Minibinder designs against a Lentilactobacillus Pleckstrin homology domain protein

The target was a bacterial Pleckstrin homology domain-containing protein from Lentilactobacillus.

Target sequence: MTDIEFSNGKMIVIPQGLDKLWGFRGHLEFPIDHITQMTIESKQQLKDDSKWDRIKIRALGLGLPNKKVGTFKGNRTTSYLNISGPDNILFVELHSEKYDFLFLTVPDPNAIKKTFLQIK

Starting minibinder sequence: MSLIDLLFEFGEEYEAAGLPEDFDFSAYVERIRGYDISEVAPELAQLAKDAIKLIRYLARSEEYDPEDVEEARELVVEVVRELKRRAERARAQ

All structures and binding effects described here were predicted by computation, and none was measured.

The first design carried Gln46→Asn + Lys53→Ile, both in helix 3 of the binder. Gln46 had rested against the target's Arg58, and Lys53 against its Leu21 and Trp22. The design ranked about the same as the start, which remained the best design so far. Asn46 stayed against Arg58 and added hydrogen bonding to it, while Ile53 covered the same target residues as the lysine. A lysine's carbon chain can itself serve as a nonpolar surface, which may be why so little changed.

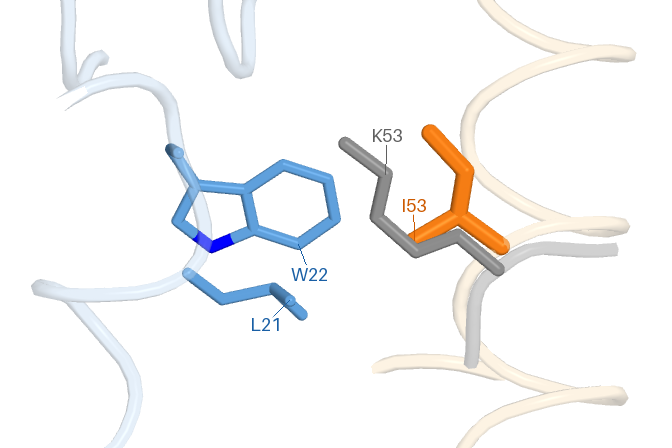
Lys53→Ile beside the target's Leu21 and Trp22, with the old side chain in gray, the new one in orange and target residues in blue. Only one of the repeated predictions is pictured each time, with dashes for its possible hydrogen bonds; the discussion ignores those that don't recur across predictions.

Leu44→His + Glu67→Ala altered positions in binder helices 3 and 4 that had no lasting contact with the target. Predicted binding was essentially unchanged, and the pair was not kept. Neither new side chain engaged the target, which probably explains the tolerance.

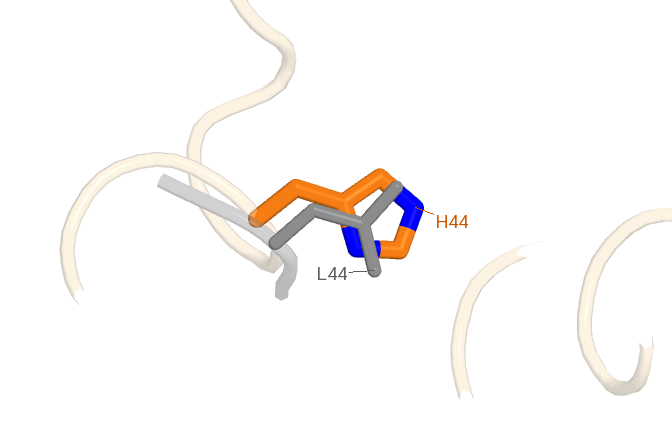
Leu44→His, with no target residue near enough to show.

Leu19→Met + Lys49→Arg changed a binder loop residue and a helix 3 residue, neither in steady touch with the target. There was no clear predicted gain or loss, so the starting sequence stayed. The new residues also made no lasting contact, although the binder's Gln46 picked up a hydrogen bond to the target's Arg58. As in the first design, bonding to Arg58 came with no evident benefit.

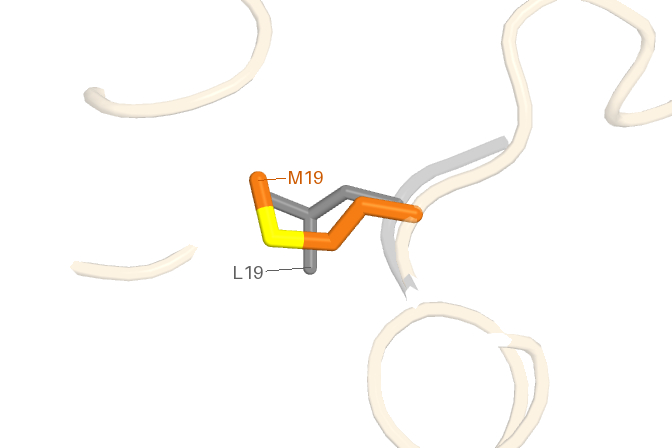
The binder's Leu19→Met, with no target residue in range.

In Lys53→Leu + Glu82→His, the old lysine had lain against the target's Leu21 and Trp22, and the glutamate, in helix 4, against its Leu64 and Pro65. The result was a far poorer predicted binder and was discarded. It could not be placed reliably on the target, so its contacts were unknown. Either leucine's shape or the histidine ring may have fitted badly, but the pair did not reveal which.

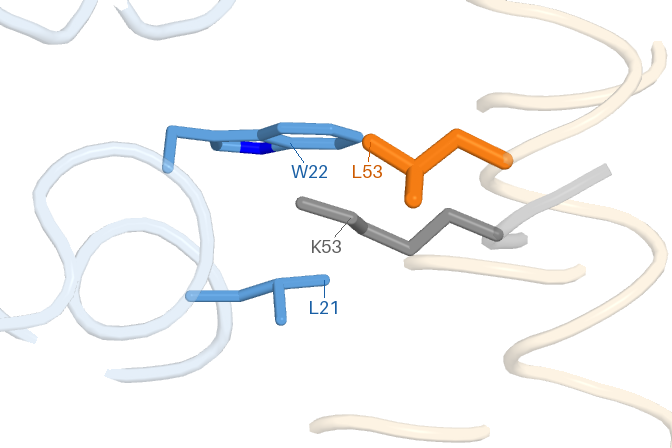
Lys53→Leu next to the target's Leu21 and Trp22.

Arg56→Lys + Glu71→Asn came next. The binder's Arg56 had no steady partner on the target, whereas Glu71, in helix 4, touched the target's Leu18, formed a salt bridge with its Lys67 and sat near the like charge of its Asp19. This design ranked worse than the start and was dropped. Its binding position was uncertain. Removing a negative charge near Asp19 might have seemed helpful, but the shorter asparagine may have covered Leu18 less well.

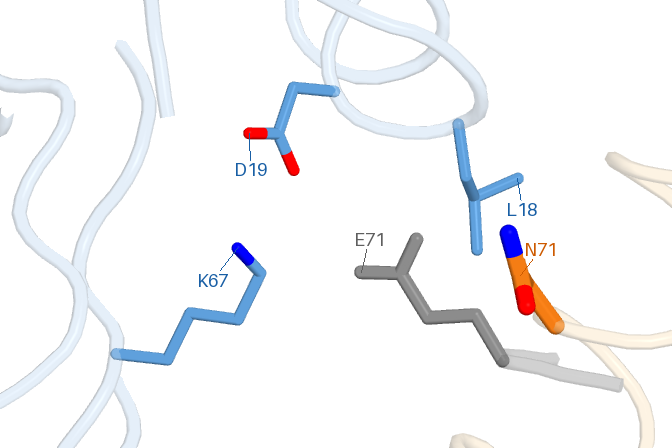
Glu71→Asn with the target's Leu18, Asp19 and Lys67.

Glu71→His + Val79→Phe replaced the same glutamate together with a helix 4 valine that touched the target's Leu64. A large predicted loss followed, leaving the start as the best design so far. No dependable arrangement of the complex emerged. Rings at these two positions may have been too bulky for helix 4 to lie against the target.

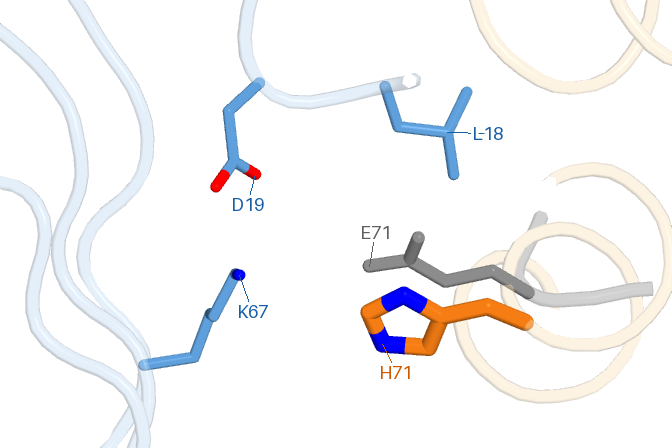
Glu71→His with the target's Leu18, Asp19 and Lys67.

Gln46→Asn + Asp50→Ser changed neighboring turns of binder helix 3. Gln46 had touched the target's Arg58, and Asp50 had formed a salt bridge with that arginine while lying against the target's Trp22 and Leu62. The design ranked far better and became the best design so far, with both substitutions carried forward. Asn46 now hydrogen-bonded to the target backbone at Ala59, Gly61 and Gly63, and Ser50 sat against Trp22. Elsewhere, the binder's Arg86 gained a hydrogen bond to the backbone of Gly63, and its Glu71 lost the salt bridge to the target's Lys67.

A small, uncharged residue plausibly cost less to bury beside the tryptophan and let the asparagine amide reach the target backbone. With Asp50 still present in the first design, Asn46 had bonded to Arg58 instead. This suggests that the substitutions cooperated, though neither was tried alone. The starting salt bridges were evidently dispensable.

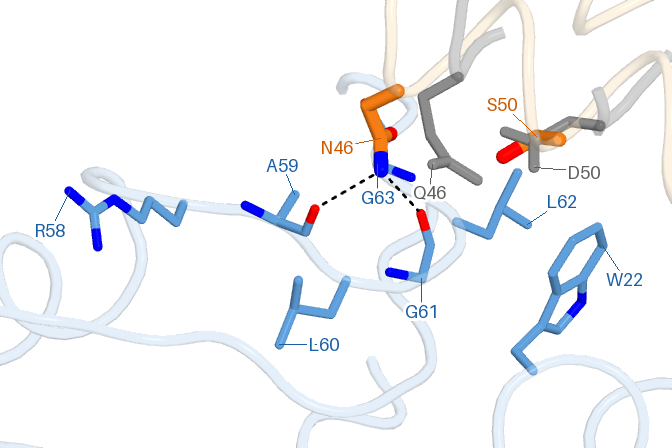
Gln46→Asn + Asp50→Ser with the target's Trp22 and its stretch from Arg58 to Gly63.

On this new background, Lys53→Arg + Ala72→Leu replaced a lysine that touched the target's Trp22 and a helix 4 alanine that touched its Leu18. The design was expected to be a much weaker binder and was set aside. It had no trustworthy placement from which to read contacts. If the alanine's methyl group fitted closely against Leu18, leucine could have pushed the surfaces apart, although the arginine may also have contributed.

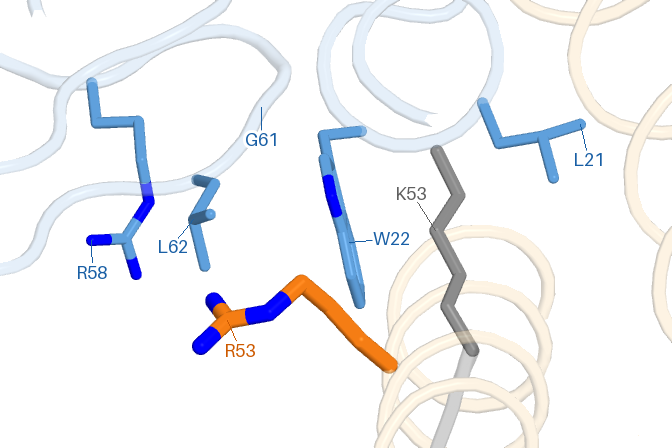
Lys53→Arg with target residues including Leu21, Trp22 and Leu62.

Ser38→Asp + Tyr64→Ser involved binder loop residues without persistent target contacts. It ranked worse than the best design so far and was not retained. The new residues made no such contacts either, but the binder's Asn46 lost its hydrogen bond to the backbone of the target's Gly63. An indirect effect on the binder's shape was possible, though the contacts did not explain how it arose.

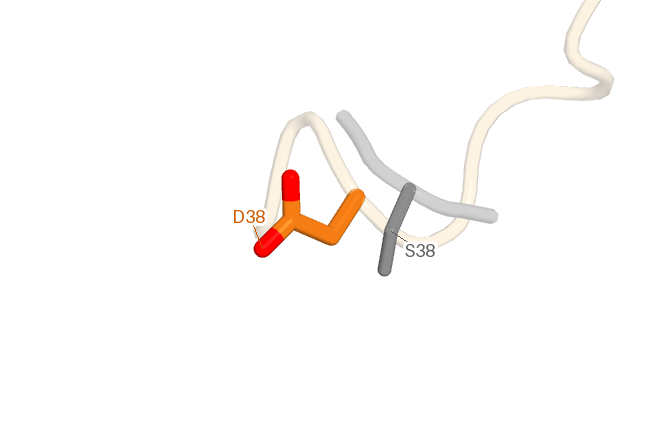
Ser38→Asp, with no target residue close enough to appear.

Asn46→Ser + Glu71→Asp shortened two binder side chains. Asn46 had bonded to the target backbone at Ala59, Gly61 and Gly63, and Glu71 had lain on the target's Leu18, close to its Asp19. The pair was predicted to destabilize the complex greatly and was rejected. The binder's position became unreliable. Serine may have been too short to reproduce the asparagine's bonds, while aspartate kept the charge near Asp19 with less carbon chain to offer Leu18.

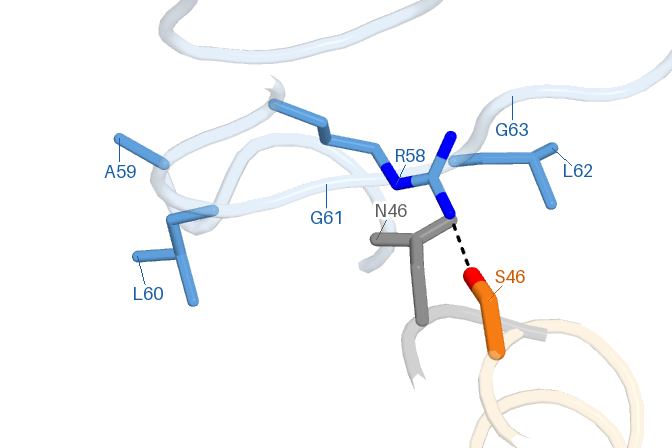
Asn46→Ser beside target residues Arg58 through Gly63.

Glu71→Val + Arg86→Ile put branched nonpolar residues into helix 4, where the glutamate had touched the target's Leu18 and the arginine had bonded to the backbone of its Gly63. This was a far poorer predicted binder, and neither substitution was kept. The complex was too uncertain to interpret in detail. Isoleucine's side chain cannot donate a hydrogen bond, and valine is less favorable in a helix than glutamate, so either could have mattered.

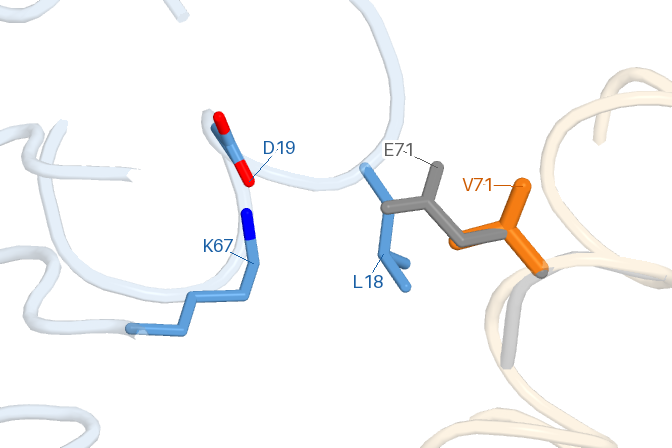
Glu71→Val, overlaid on the earlier design's pose, with the target's Leu18, Asp19 and Lys67.

Ser50→Ala + Arg86→Pro changed the serine beside the target's Trp22 and, again, the arginine that reached its Gly63. The predicted loss was large, and the best design so far stood. Ala50 still touched Trp22, but Pro86 made no lasting contact, and the binder's Asn46 lost its bonds to the target's Gly61 and Gly63. Proline removed a hydrogen-bond donor and probably disturbed helix 4, though a role for the missing serine hydroxyl could not be excluded.

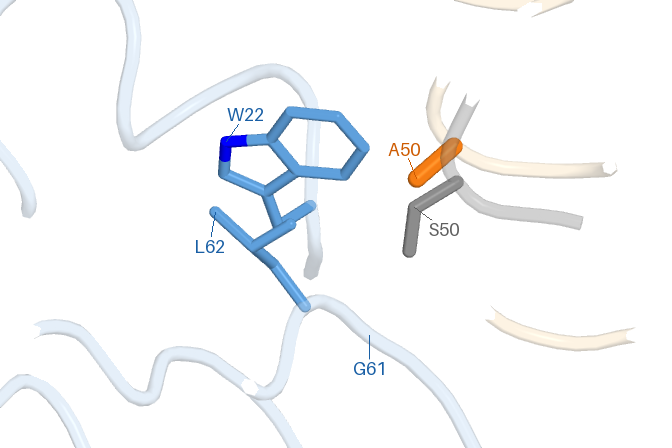
Ser50→Ala with the target's Trp22, Gly61 and Leu62.

Asn46→Tyr + Arg86→Ser replaced the binder residues that hydrogen-bonded to the target backbone between Ala59 and Gly63. The design ranked far worse and went no further. Tyr46 leaned on the target's Arg58 and bonded to the backbone of Gly63, but not to Ala59 or Gly61, while Ser86 had no steady contact. The long aromatic side chain seemed a poor substitute for a compact amide, and serine probably lacked arginine's reach.

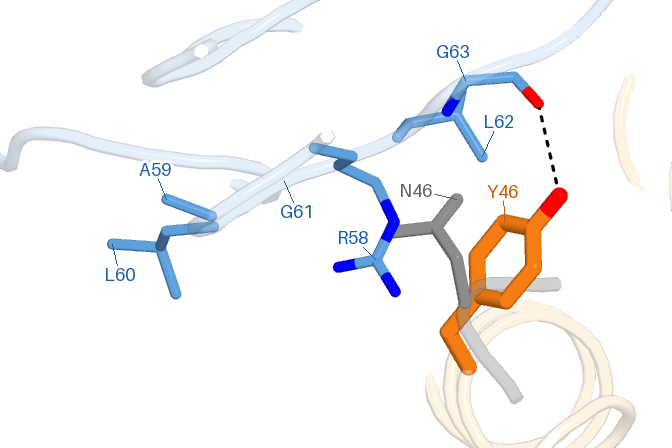
Asn46→Tyr beside target residues Arg58 through Gly63.

Glu71→Asp + Ala72→Val altered adjacent binder residues that both touched the target's Leu18. Expected to be a much weaker binder, the design was dropped. It found no well-defined position on the target. Shortening one side chain while widening its neighbor may have spoiled the fit around Leu18, and both replacements also favor a helix less than the originals.

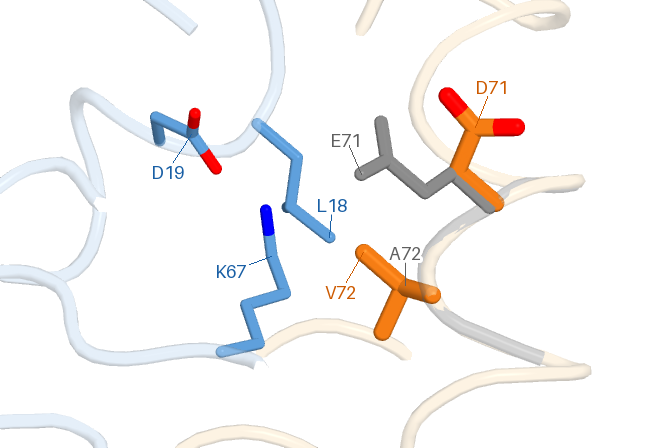
Glu71→Asp + Ala72→Val, superimposed on the earlier design's pose, with the target's Leu18, Asp19 and Lys67.

Leu54→Arg + Tyr57→His lay in binder helix 3, where the leucine had contacted the target's Leu21 and Trp22 and the tyrosine its Leu18. Together they were predicted to destabilize the complex severely, and they were not adopted. No reliable contacts could be assigned. A likely reason was that a charged side chain and a smaller polar ring suited this nonpolar part of the target poorly.

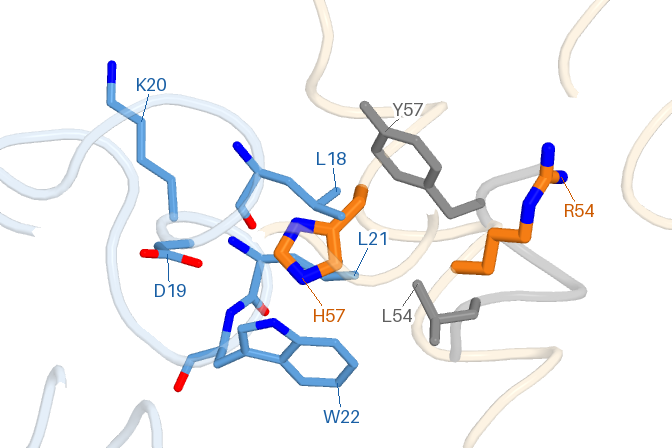
Leu54→Arg + Tyr57→His, overlaid on the earlier design's pose, with target residues Leu18 through Trp22.

Lys53→Ile + Lys84→Arg replaced one binder lysine that touched the target's Trp22 and another, in helix 4, with no steady target contact. This gave a predicted gain, and both substitutions joined Asn46 and Ser50 in the best design so far. Ile53 contacted the target's Leu21 as well as Trp22, while Arg84 stayed out of the interface. Broader nonpolar contact was a plausible cause, but an effect of Arg84 was not separated from it. Ile53 had also appeared in the first design without a gain, when lysine already touched Leu21, so any benefit may have depended on the surrounding sequence.

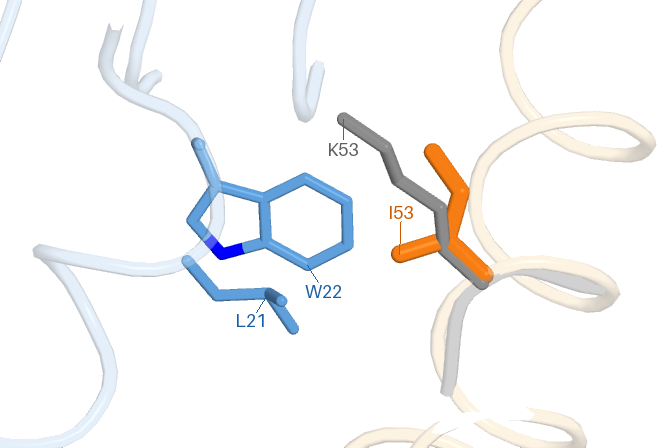
Lys53→Ile against the target's Leu21 and Trp22.

Ile53→Trp + Ala72→Val enlarged both that isoleucine, on the target's Leu21 and Trp22, and the alanine on its Leu18. The design ranked far worse than the best design so far and was discarded. Its placement was unresolved, with crowding at either site a possible cause. Every enlargement of Ala72 had come with a large predicted loss, although always alongside another substitution.

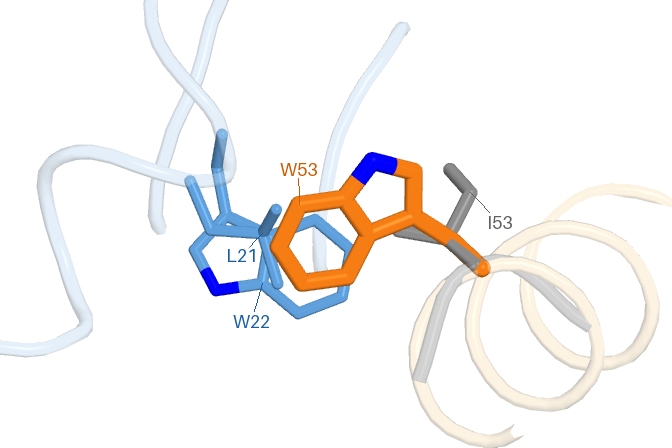
Ile53→Trp, superimposed on the earlier design's pose, with the target's Leu21 and Trp22.

In Ser50→Asn + Tyr57→Phe, the serine had touched the target's Trp22, and the tyrosine its Leu18 and Leu21. The outcome was a much poorer predicted binder, so neither was kept. Phe57 preserved the tyrosine's contacts. Asn50 touched Trp22 and the target's Leu62 and bonded to the backbone of its Gly61, while the binder's Asn46 lost its bond to the target's Ala59. The larger residue at position 50 may have competed with Asn46 for the same stretch of backbone, although the missing tyrosine hydroxyl could also have mattered.

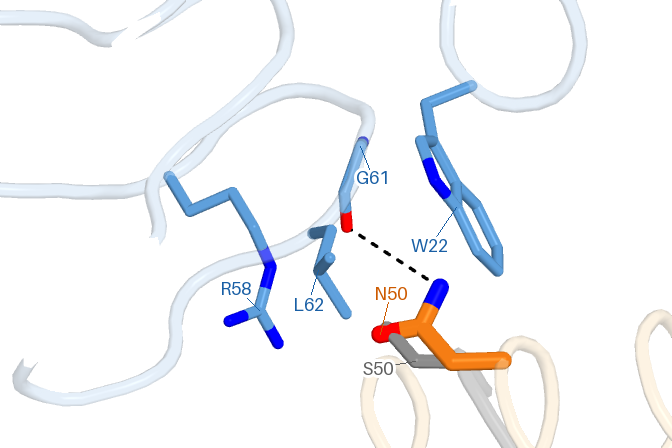
Ser50→Asn with the target's Trp22, Arg58, Gly61 and Leu62.

Asn46→Trp + Leu54→Met replaced the asparagine bonded to the target backbone at Ala59 and Gly61 and the leucine resting on the target's Trp22. It brought a large predicted loss and was rejected. The binder could not be positioned with confidence. Tryptophan probably could neither fit the asparagine's space nor reproduce its bonds, while the effect of the more flexible methionine remained unknown.

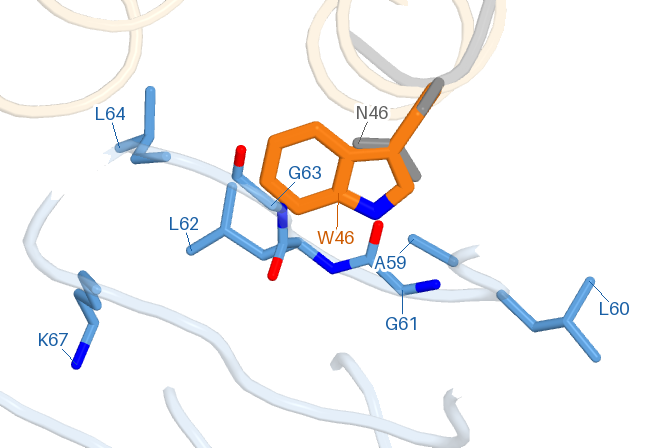
Asn46→Trp, overlaid on the earlier design's pose, with target residues Ala59 through Leu64 and Lys67.

The best design overall carried Gln46→Asn + Asp50→Ser + Lys53→Ile + Lys84→Arg. It ranked far better than the start, and its interface was predicted with confidence.

Final minibinder sequence: MSLIDLLFEFGEEYEAAGLPEDFDFSAYVERIRGYDISEVAPELANLAKSAIILIRYLARSEEYDPEDVEEARELVVEVVRELRRRAERARAQ

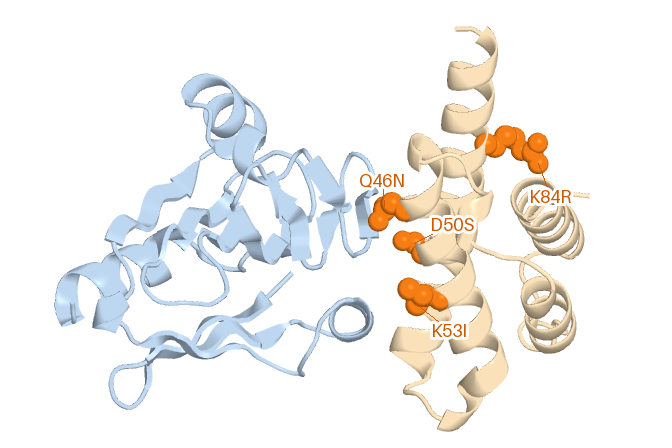
The whole final complex, with the target in pale blue, the binder in pale orange and side chains that differ from the start as orange spheres.

The predictions favored a binder that covered the target's nonpolar side chains and hydrogen-bonded to the backbone beside them. In helix 3, this meant a compact amide, Asn46, facing the target's Ala59 and Gly61, and a small uncharged residue, Ser50, beside its Trp22. The medium-sized nonpolar Ile53 and Leu54 and the aromatic Tyr57 together covered the target's Leu18, Leu21 and Trp22. In helix 4, Asp68 met the target's Gly17, Glu71 and the small Ala72 met its Leu18, and Leu75 met its Trp22 and Leu62. The binder's Glu78, Val79 and Glu82 gathered at the target's Leu64, and a long hydrogen-bond donor, Arg86, reached the backbone of its Gly63.

The predictions disfavored aromatic residues or serine at binder position 46, alanine or asparagine in place of Ser50, anything tried that was larger than Ala72, and arginine at 54 with histidine at 57. Every replacement of Arg86 or Glu71 ranked worse, despite the like charge near the glutamate. At position 53, isoleucine was the only replacement not accompanied by a predicted loss. Preserving the starting salt bridges appeared less useful than reaching the target backbone. Because all substitutions were made in pairs, these preferences are inferences, firmest where several designs agreed.